# Fitting a two-helix minibinder to an acidic and aromatic site

The target is a DUF7674 domain-containing protein from Caulobacter, and its site poses a mixed chemical problem. Tyrosines, a leucine and an isoleucine offer surfaces to pack against, but they lie among aspartates and glutamates, whose charges are costly to shield from water without a partner. A binder has to accommodate both.

Target sequence: MHMETLIDGLIAAAPELAPRLAEHYADYDELLGYIFFSYDVVAQAVALHRGSDEDRVRLAAMLALMEQAWAEEGVSHVDAETVAVIALSFLESLDREALQALRPMLGPEMGRAADRYYLPQPPPTLGRRGAMLLRRIFPGFPKKA

Starting binder, 63 residues: MKLSKKERRELRRRLFTLMQLIAKRVFDIVYDEVAAIGSPEEAYEAGRKAARRIRRELKKLVR

Predicted structure:
């Protein structure tokens, strides 16, 4: 799924994201998915989680769209960038308590990533995060002993 | 060795992503520092300003 298609779906589920996306373009003159998902999408997900039962249904729709985008990975490198944003921005930027609360609502791909990389450990240090990011950008980057 | 047109396009895409992740990391650091002593709104505003500046400076380096 292309990142802009995912964001359109997220706005359909949570229209509050539309003015935040407009502000994002005003700030950066382009879509910086790693920033938008880390701060704006995460904030909306946490707000919906804390809201009414209807808000949690909307949250479930947002999470399902992100899971669908992840499950489509391997079709193109465009889809791989969308998955990278979900993993390195959305999942990583949820604090531990929020991620634990959301875990039952995550689909197979997002749940597996949460269980493997984010729930069992404290937030990684700069060195560990840096190594993870370099391997995503440069897949042949050697692992230090 | 000479990179193909396709390889140059891929390298430029990866460099753009790296610059974005640097800006995000600056956002994160400033956000965390301000959030420790202020509100989430103040932390977001401070992080946003820092990331916007770093993004602008990084774009100058790759023109």
């Amino acid at each position: 799924m292309h990142m802009e298609t995912l964001i359109d779906g997220l706005i359909a589920a949570a229209p509050e994201l539309a003015p935040r996306l407009a502000e994002h373009y005003a700030d950066y003159d382009e879509l910086l998915g790693y920033i938008f998902f880390s701060y704006d999408v995460v904030a909306q997900a946490v707000a919906l989680h804390r809201g009414s039962d209807e808000d949690r249904v909307r949250l479930a729709a947002m999470l399902a769209l992100m899971e669908q985008a992840w499950a489509e990975e391997g079709v193109s490198h465009v889809d791989a960038e969308t998955v990278a944003v979900i993993a390195l921005s959305f999942l990583e930027s949820l604090d531990r308590e929020a991620l634990q609360a959301l875990r039952p609502m995550l689909g197979p791909e997002m749940g597996r990533a949460a269980d493997r990389y984010y729930l069992p450990q404290p937030p990684p240090t700069l060195g560990r995060r840096g190594a993870m990011l370099l391997r995503r950008i440069f897949p042949g980057f050697p692992k230090k002993a | 060795m000479k990179l193909s047109k396709k390889e140059r396009r891929e390298l430029r895409r990866r460099l753009f992503t790296l610059m974005q992740l640097i800006a995000k990391r600056v956002f994160d650091i400033v956000y965390d520092e301000v959030a420790a002593i202020g509100s989430p709104e103040e932390a977001y505003e401070a992080g946003r300003k820092a990331a916007r500046r770093i993004r602008r400076e990084l774009k100058k380096l790759v023109r």

Every structure and every effect on binding described here comes from computation, not experiment.

At the start, the binder's first helix lies along target Leu32, Tyr34, Ile35 and Tyr39, with binder Gln20 hydrogen-bonding to the backbone of target Gly33. The second helix brings basic side chains to target Asp27 and Glu30, and its Tyr44 hydrogen-bonds to target Asp40. Each round makes changes to the current lead, the best design so far, and is judged against it.

## The first helix and its surroundings

In round 1, the binder with Arg13Tyr, Lys24Ile and Asp28Met is predicted to be a far weaker hit than the starting design. In the lead, Arg13 rests on target His77, Lys24 on target Tyr34 and Ser89, and Asp28 hydrogen-bonds to target Tyr39. Methionine cannot replace a carboxylate's hydrogen bonding, which may matter, but the variant has no reliable pose to inspect.

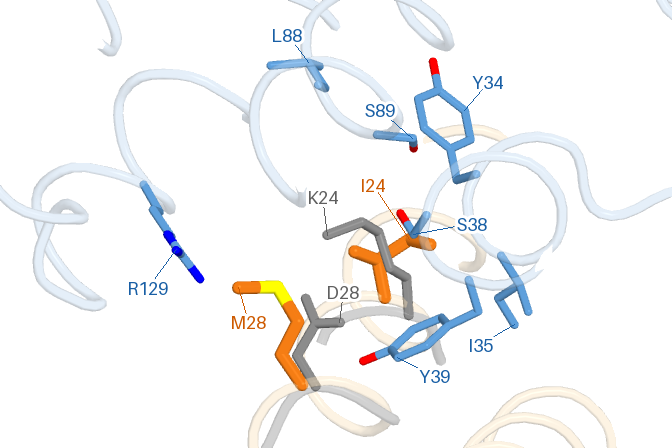
Lys24Ile and Asp28Met laid onto the earlier pose near target Tyr34 and Tyr39, with old side chains gray, new ones orange and target residues blue. Only one of the repeated predictions is pictured each time, with dashes for its possible hydrogen bonds; a bond that most other predictions lack is treated as absent in the text.

Round 2 makes Gln20Met and Ala51Trp, and the modelled hold on the target is much looser than the current lead's. Methionine lacks the amide that Gln20 offers to target Gly33, while tryptophan adds great bulk where Ala51 grazes target Tyr28 and Ile35. Either could explain why no convincing complex emerges.

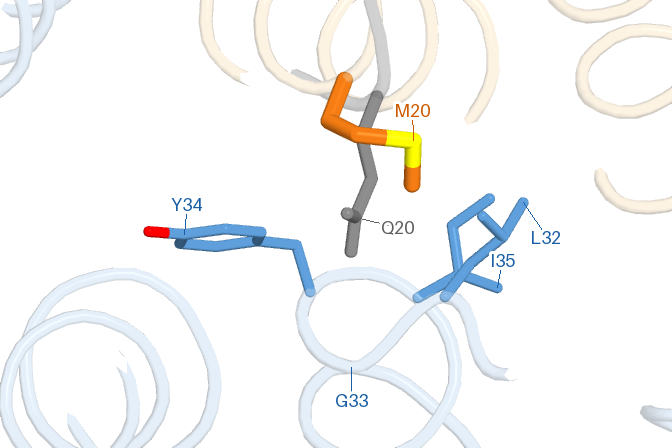
Gln20Met laid onto the earlier pose beside target Leu32, Gly33 and Tyr34.

Round 3 puts Arg13Tyr and Arg25Leu on the binder: predicted binding is about flat, and the lead stays. Tyr13 rests on target His77 as arginine did, and position 25 has no lasting contact either way. Binder Arg48 gains a salt bridge to target Glu23, Thr17 leaves target Tyr34, and Lys24 trades target Ser89 for Ile35. Since Tyr13 is tolerated here, the other changes in round 1 are the likelier cause of that loss.

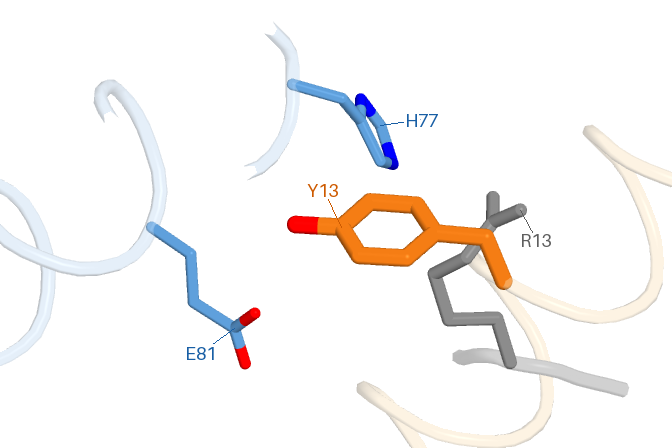
Arg13Tyr near target His77 and Glu81.

In round 4, Phe16Tyr, Asp28Val and Tyr31Gln appear in the model to impair binding, and the pose becomes uncertain. Phe16 has no steady partner in this lead, but Asp28 and Tyr31 both engage target Tyr39. Removing a carboxylate and an aromatic ring together plausibly leaves that tyrosine poorly held.

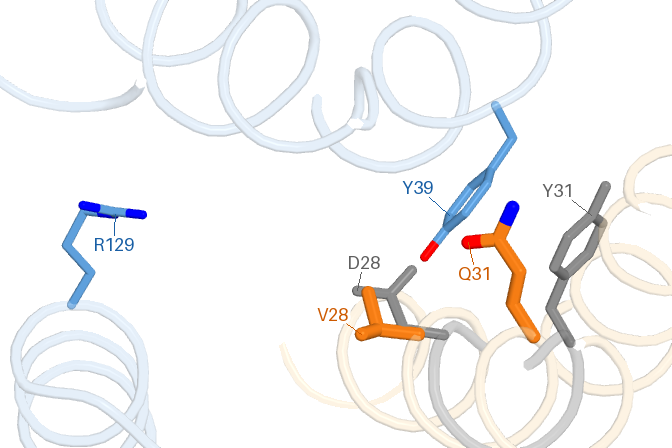
Asp28Val and Tyr31Gln near target Tyr39 and Arg129.

## Positions away from the contact face

In round 5, the binder with Arg14Ala and Met19Gln is predicted to be a far stronger hit, and it becomes the current lead. Neither position keeps a contact with the target, before or after. Elsewhere, binder Phe16 now packs against target Leu32, and Lys24 leaves target Ser89. The effect may be indirect, through how the helix sits, but the contacts do not show why it is so large.

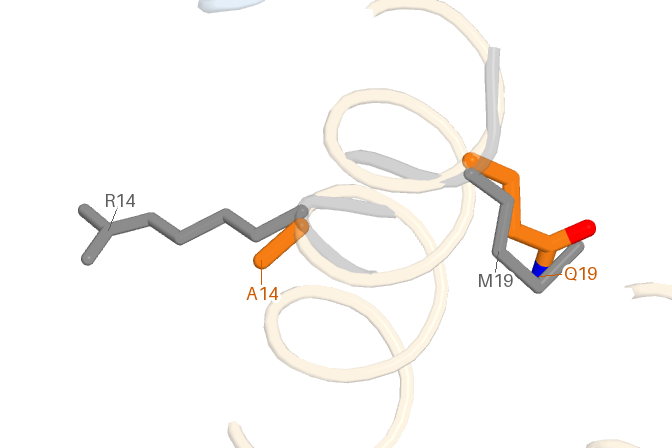
Arg14Ala and Met19Gln, with the old binder laid onto the new pose and no target residue close enough to draw.

With Val30Ala, Glu42Ala and Arg63Gln in round 6, the computed hold on the target is firmer, and all three carry forward. These positions also lack steady target contacts, although binder Arg48 gains a salt bridge to target Glu23. Alanine favors helices, so a steadier scaffold is one possibility. The bridge alone is an incomplete explanation, because it also appears in round 3 with no net gain.

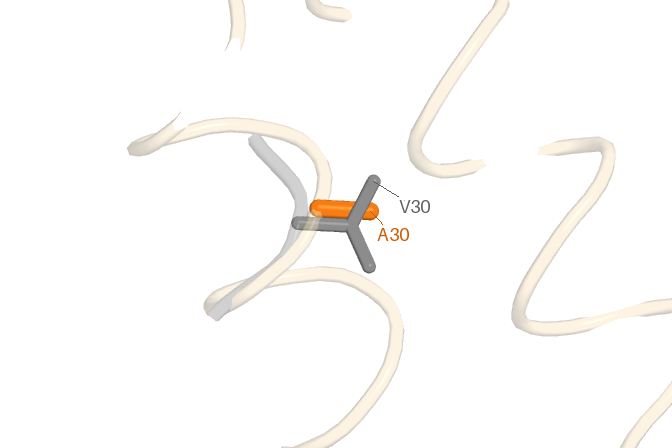
Val30Ala, with no target residue close enough to draw.

## The second helix and the acidic edge

Round 7 puts Tyr44His and Arg52Tyr on the binder: predicted binding is sharply down, with no dependable pose. In the lead, Tyr44 packs against target Arg20, Tyr39 and Asp40 and hydrogen-bonds to Asp40, while Arg52 forms a salt bridge with target Asp27. Histidine has a shorter reach than tyrosine, and tyrosine has no positive charge, so both links to acids may suffer.

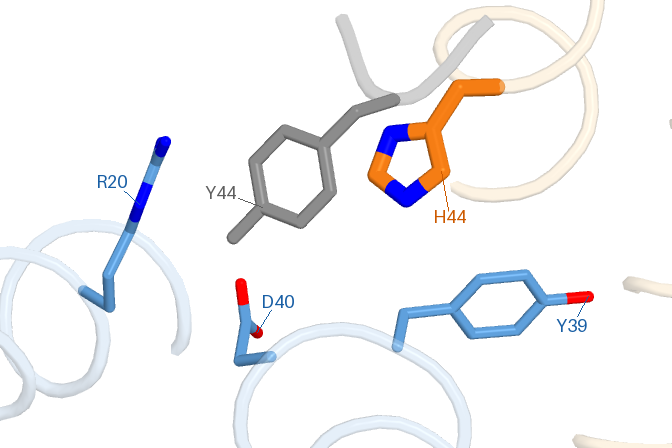
Tyr44His near target Arg20, Tyr39 and Asp40.

In round 8, Ala23Met and Arg48His appear to impair modelled binding. Met23 reaches target Tyr28, Leu32 and Ile35, where alanine only brushed Ile35. His48 packs against and hydrogen-bonds to target Tyr28, but gives up arginine's salt bridges to target Glu23 and Asp27. The first helix also rearranges its contacts: Lys24 moves from target Tyr34 to Tyr39 and Ser93, Phe27 leaves target Ile35, and Thr17 loses a hydrogen bond to target Glu81. The new contacts seemingly do not repay these losses.

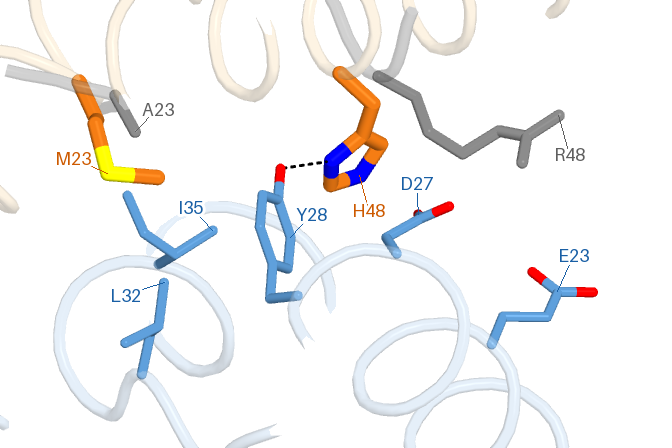
Arg48His and Ala23Met near target Glu23, Asp27, Tyr28, Leu32 and Ile35.

In round 9, the binder with Arg13Lys and Arg55Met is predicted to be a stronger hit and takes over as the current lead. Arg13 had no steady contact by this stage, and Lys13 only grazes target Asp79. Met55 keeps arginine's packing on target Leu32 but drops its contact with target Tyr28 and its salt bridge to target Glu30. Binder Lys59 still pairs with Glu30 and gains a hydrogen bond to the Tyr28 backbone. A nonpolar neighbor may suit Leu32 better, though neither change is tested alone.

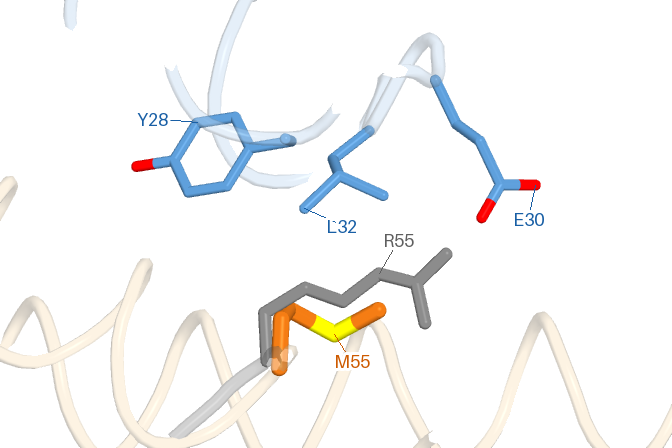
Arg55Met beside target Tyr28, Glu30 and Leu32.

## Around the target's Glu30–Leu32 loop and its flanking helices

After Lys13Arg and Phe16Tyr in round 10, the modelled hold on the target is much looser than the current lead's. Arg13 settles on target His77. Phe16 packed against target Glu30 and Leu32, whereas Tyr16 keeps Glu30 and hydrogen-bonds to it but leaves Leu32. Binder Arg52 picks up target Tyr28, and Thr17 loses its bond to target Glu81. The added hydroxyl may draw the ring away from a useful nonpolar contact.

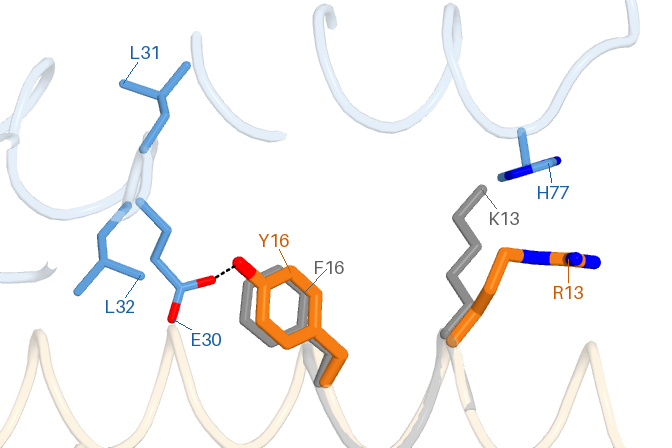
Phe16Tyr and Lys13Arg near target Glu30, Leu32 and His77, with the old binder laid onto the new pose.

Round 11 puts Gln20His and Arg48Tyr on the binder: computed binding falls steeply, and no trustworthy pose remains. Gln20 lies against target Leu32 and Tyr34 while bonding to the Gly33 backbone, a geometry that a rigid ring may struggle to copy. Tyr48, being neutral, cannot replace the salt bridges to target Glu23 and Asp27.

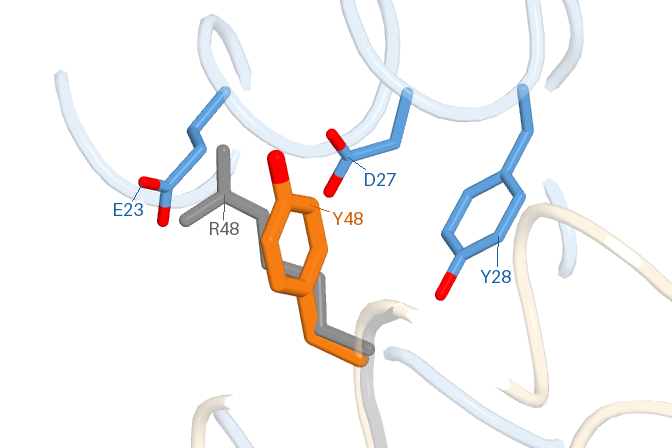
Arg48Tyr laid onto the earlier pose near target Glu23, Asp27 and Tyr28.

In round 12, Phe16Glu and Tyr44Ile appear to impair predicted binding severely. Glu16 keeps neither of phenylalanine's contacts, perhaps because target Glu30 repels it and Leu32 offers a charge nothing. Ile44 still touches target Tyr39 but loses both packing and hydrogen bonding with target Asp40. Binder Arg48 also stops packing against its acidic partners. Arg52 gains target Tyr28 and binder Glu45 moves clear of the like-charged target Glu23, apparently without compensating.

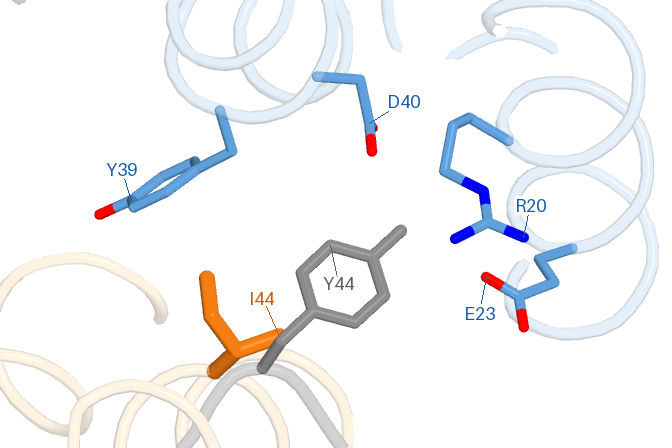
Tyr44Ile near target Arg20, Glu23, Tyr39 and Asp40.

In round 13, the binder with Lys24Glu, Tyr44Trp and Arg52Leu is predicted to be a far weaker hit. Lys24, which packs on target Tyr34 and Ile35, becomes shorter and opposite in charge. Trp44 lacks the hydroxyl that bonds to target Asp40, and Leu52 cannot pair with target Asp27. With no credible pose, these possible causes cannot be separated.

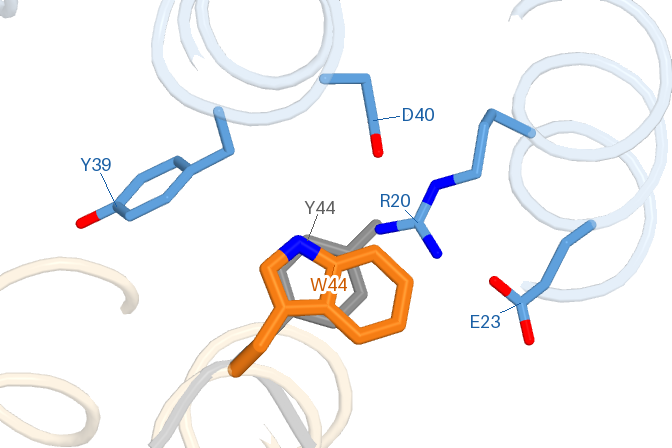
Tyr44Trp laid onto the earlier pose near target Arg20, Glu23, Tyr39 and Asp40.

With Gln20Asn, Tyr31Ala and Lys59Met in round 14, the computed hold is much looser and the binder's placement is unresolved. Asparagine keeps the amide but may fall short of target Gly33. Alanine removes the ring that rests on target Tyr39, and methionine removes the amine that serves both target Glu30 and the Tyr28 backbone.

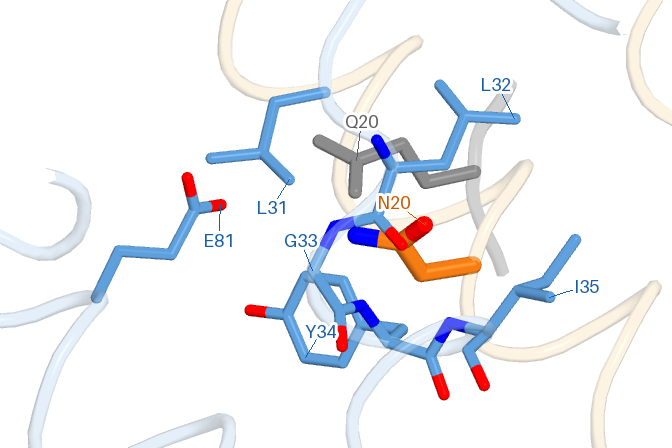
Gln20Asn laid onto the earlier pose near target Leu32, Gly33 and Tyr34.

Round 15 puts Phe16Lys and Thr17Val on the binder: predicted binding is down. Lys16 forms a salt bridge with target Glu30 but, like tyrosine and glutamate here, does not pack on target Leu32. Thr17 rested on target Tyr34 and hydrogen-bonded to target Glu81, while valine, similar in shape but without a hydroxyl, only skims Glu81. The new charge pair seems worth less than what the two changes surrender.

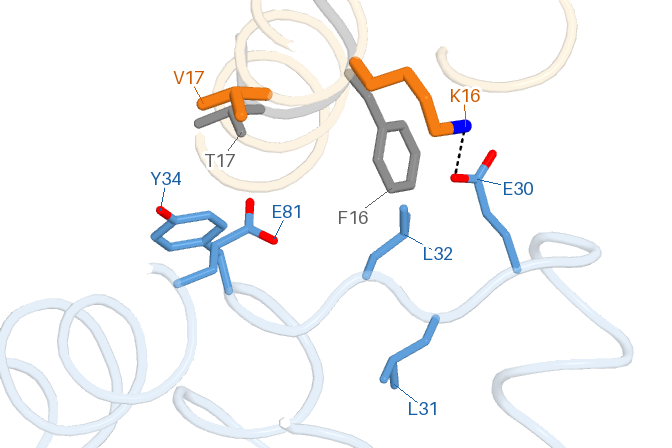
Phe16Lys and Thr17Val near target Glu30, Leu32, Tyr34 and Glu81.

## Along target Tyr34, Ile35 and Tyr39

In round 16, Leu21Thr, Phe27Trp and Lys59His appear in the model to impair binding greatly, leaving no reliable complex. Threonine offers target Tyr34 less nonpolar surface than leucine does. Tryptophan may be too large where Phe27 meets target Ile35 and Tyr39, and histidine is a short, mostly neutral stand-in for the lysine at target Glu30.

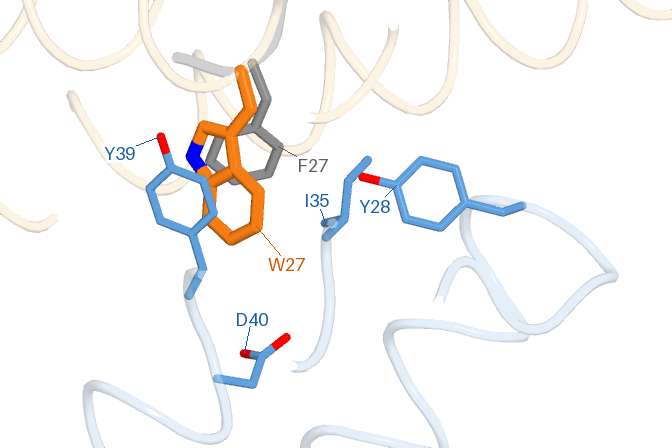
Phe27Trp laid onto the earlier pose near target Tyr28, Ile35, Tyr39 and Asp40.

In round 17, the binder with Thr17Lys and Gln20Tyr is predicted to be a far weaker hit, with an uncertain pose. Both original residues pack on target Tyr34 while making hydrogen bonds, Thr17 to target Glu81 and Gln20 to target Gly33. Lysine could in principle pair with Glu81, but the larger side chains may not fit this closely packed patch.

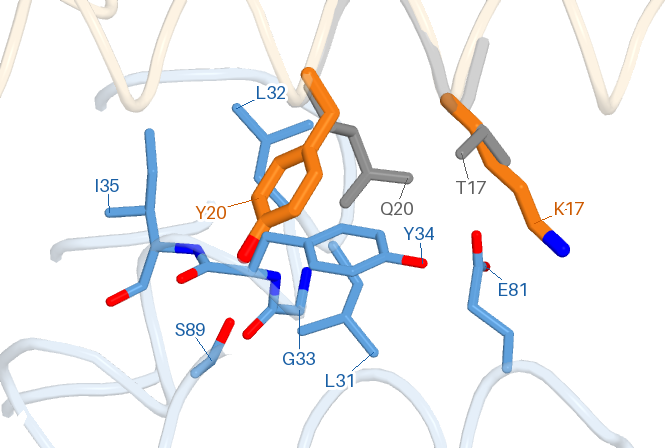
Gln20Tyr and Thr17Lys laid onto the earlier pose near target Gly33, Tyr34 and Glu81.

Round 18 makes Lys24Arg, Phe27Thr and Met55Ala, and the modelled hold is again much looser. Arginine preserves the charge beside target Tyr34 and Ile35, though with a broader tip. The other changes shrink the side chains covering target Ile35, Tyr39 and Leu32. Lost packing is a reasonable guess, but there is no dependable pose to confirm it.

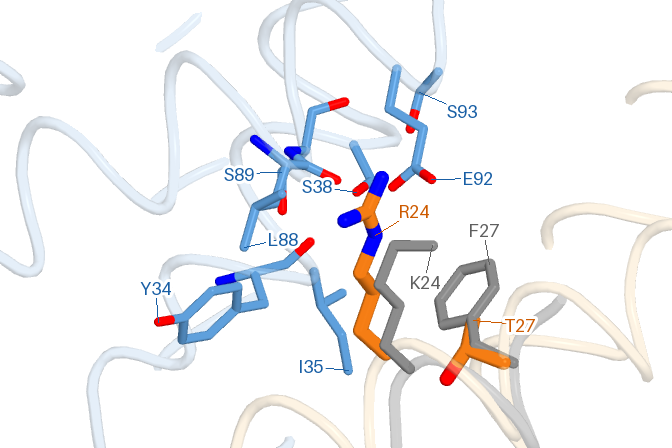
Lys24Arg and Phe27Thr laid onto the earlier pose near target Tyr34, Ile35 and Ser89.

Round 19 puts Gln20His and Asp28Asn on the binder: predicted binding is far down, and the complex is poorly defined. Both replacements can form hydrogen bonds, yet histidine alters the shape presented to target Gly33, and asparagine removes the charge facing target Tyr39. Being polar may not be enough at one or both positions.

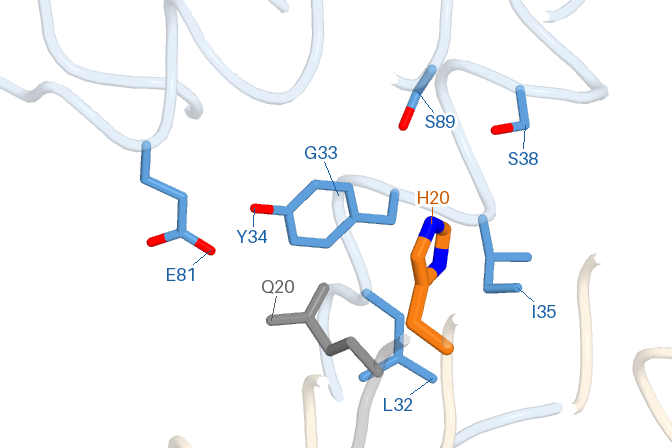
Gln20His near target Leu32, Gly33 and Tyr34.

## What this target wants from a binder

The best design overall is the lead from round 9, carrying Arg14Ala, Met19Gln, Val30Ala, Glu42Ala, Arg63Gln, Arg13Lys and Arg55Met. It is predicted to bind far better than the starting design, with a confidently modelled interface.

Final binder: MKLSKKERRELRKALFTLQQLIAKRVFDIAYDEVAAIGSPEAAYEAGRKAARRIMRELKKLVQ

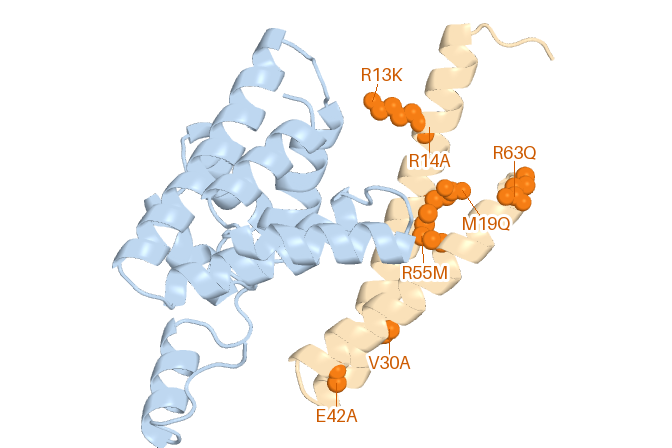
The whole final complex, with the target pale blue, the binder pale orange and side chains that differ from the start as orange spheres.

Because changes always come in groups, preferences at single positions are inferences. The predictions favor nonpolar cover for the target's exposed hydrophobic residues: binder Phe16 and Met55 on Leu32, Leu21 and the long chain of Lys24 on Tyr34, Phe27 on Ile35 and Tyr39, and Tyr31 on Tyr39.

They also favor hydrogen-bonding side chains of the right reach: binder Thr17 for target Glu81, Gln20 for the Gly33 backbone, Asp28 for Tyr39 and Tyr44 for Asp40. Every variant that replaces Gln20, Asp28 or Tyr44 is computed to bind less well. Along the acidic edge, the preferred design keeps long basic residues, with binder Arg48 at target Glu23 and Asp27, Arg52 at Asp27 and Lys59 at Glu30.

The predictions argue against removing those charges, resizing the central packing residues, or trading Phe16's contact with target Leu32 for a polar one. They leave the most room for improvement at the rim and away from the contact face.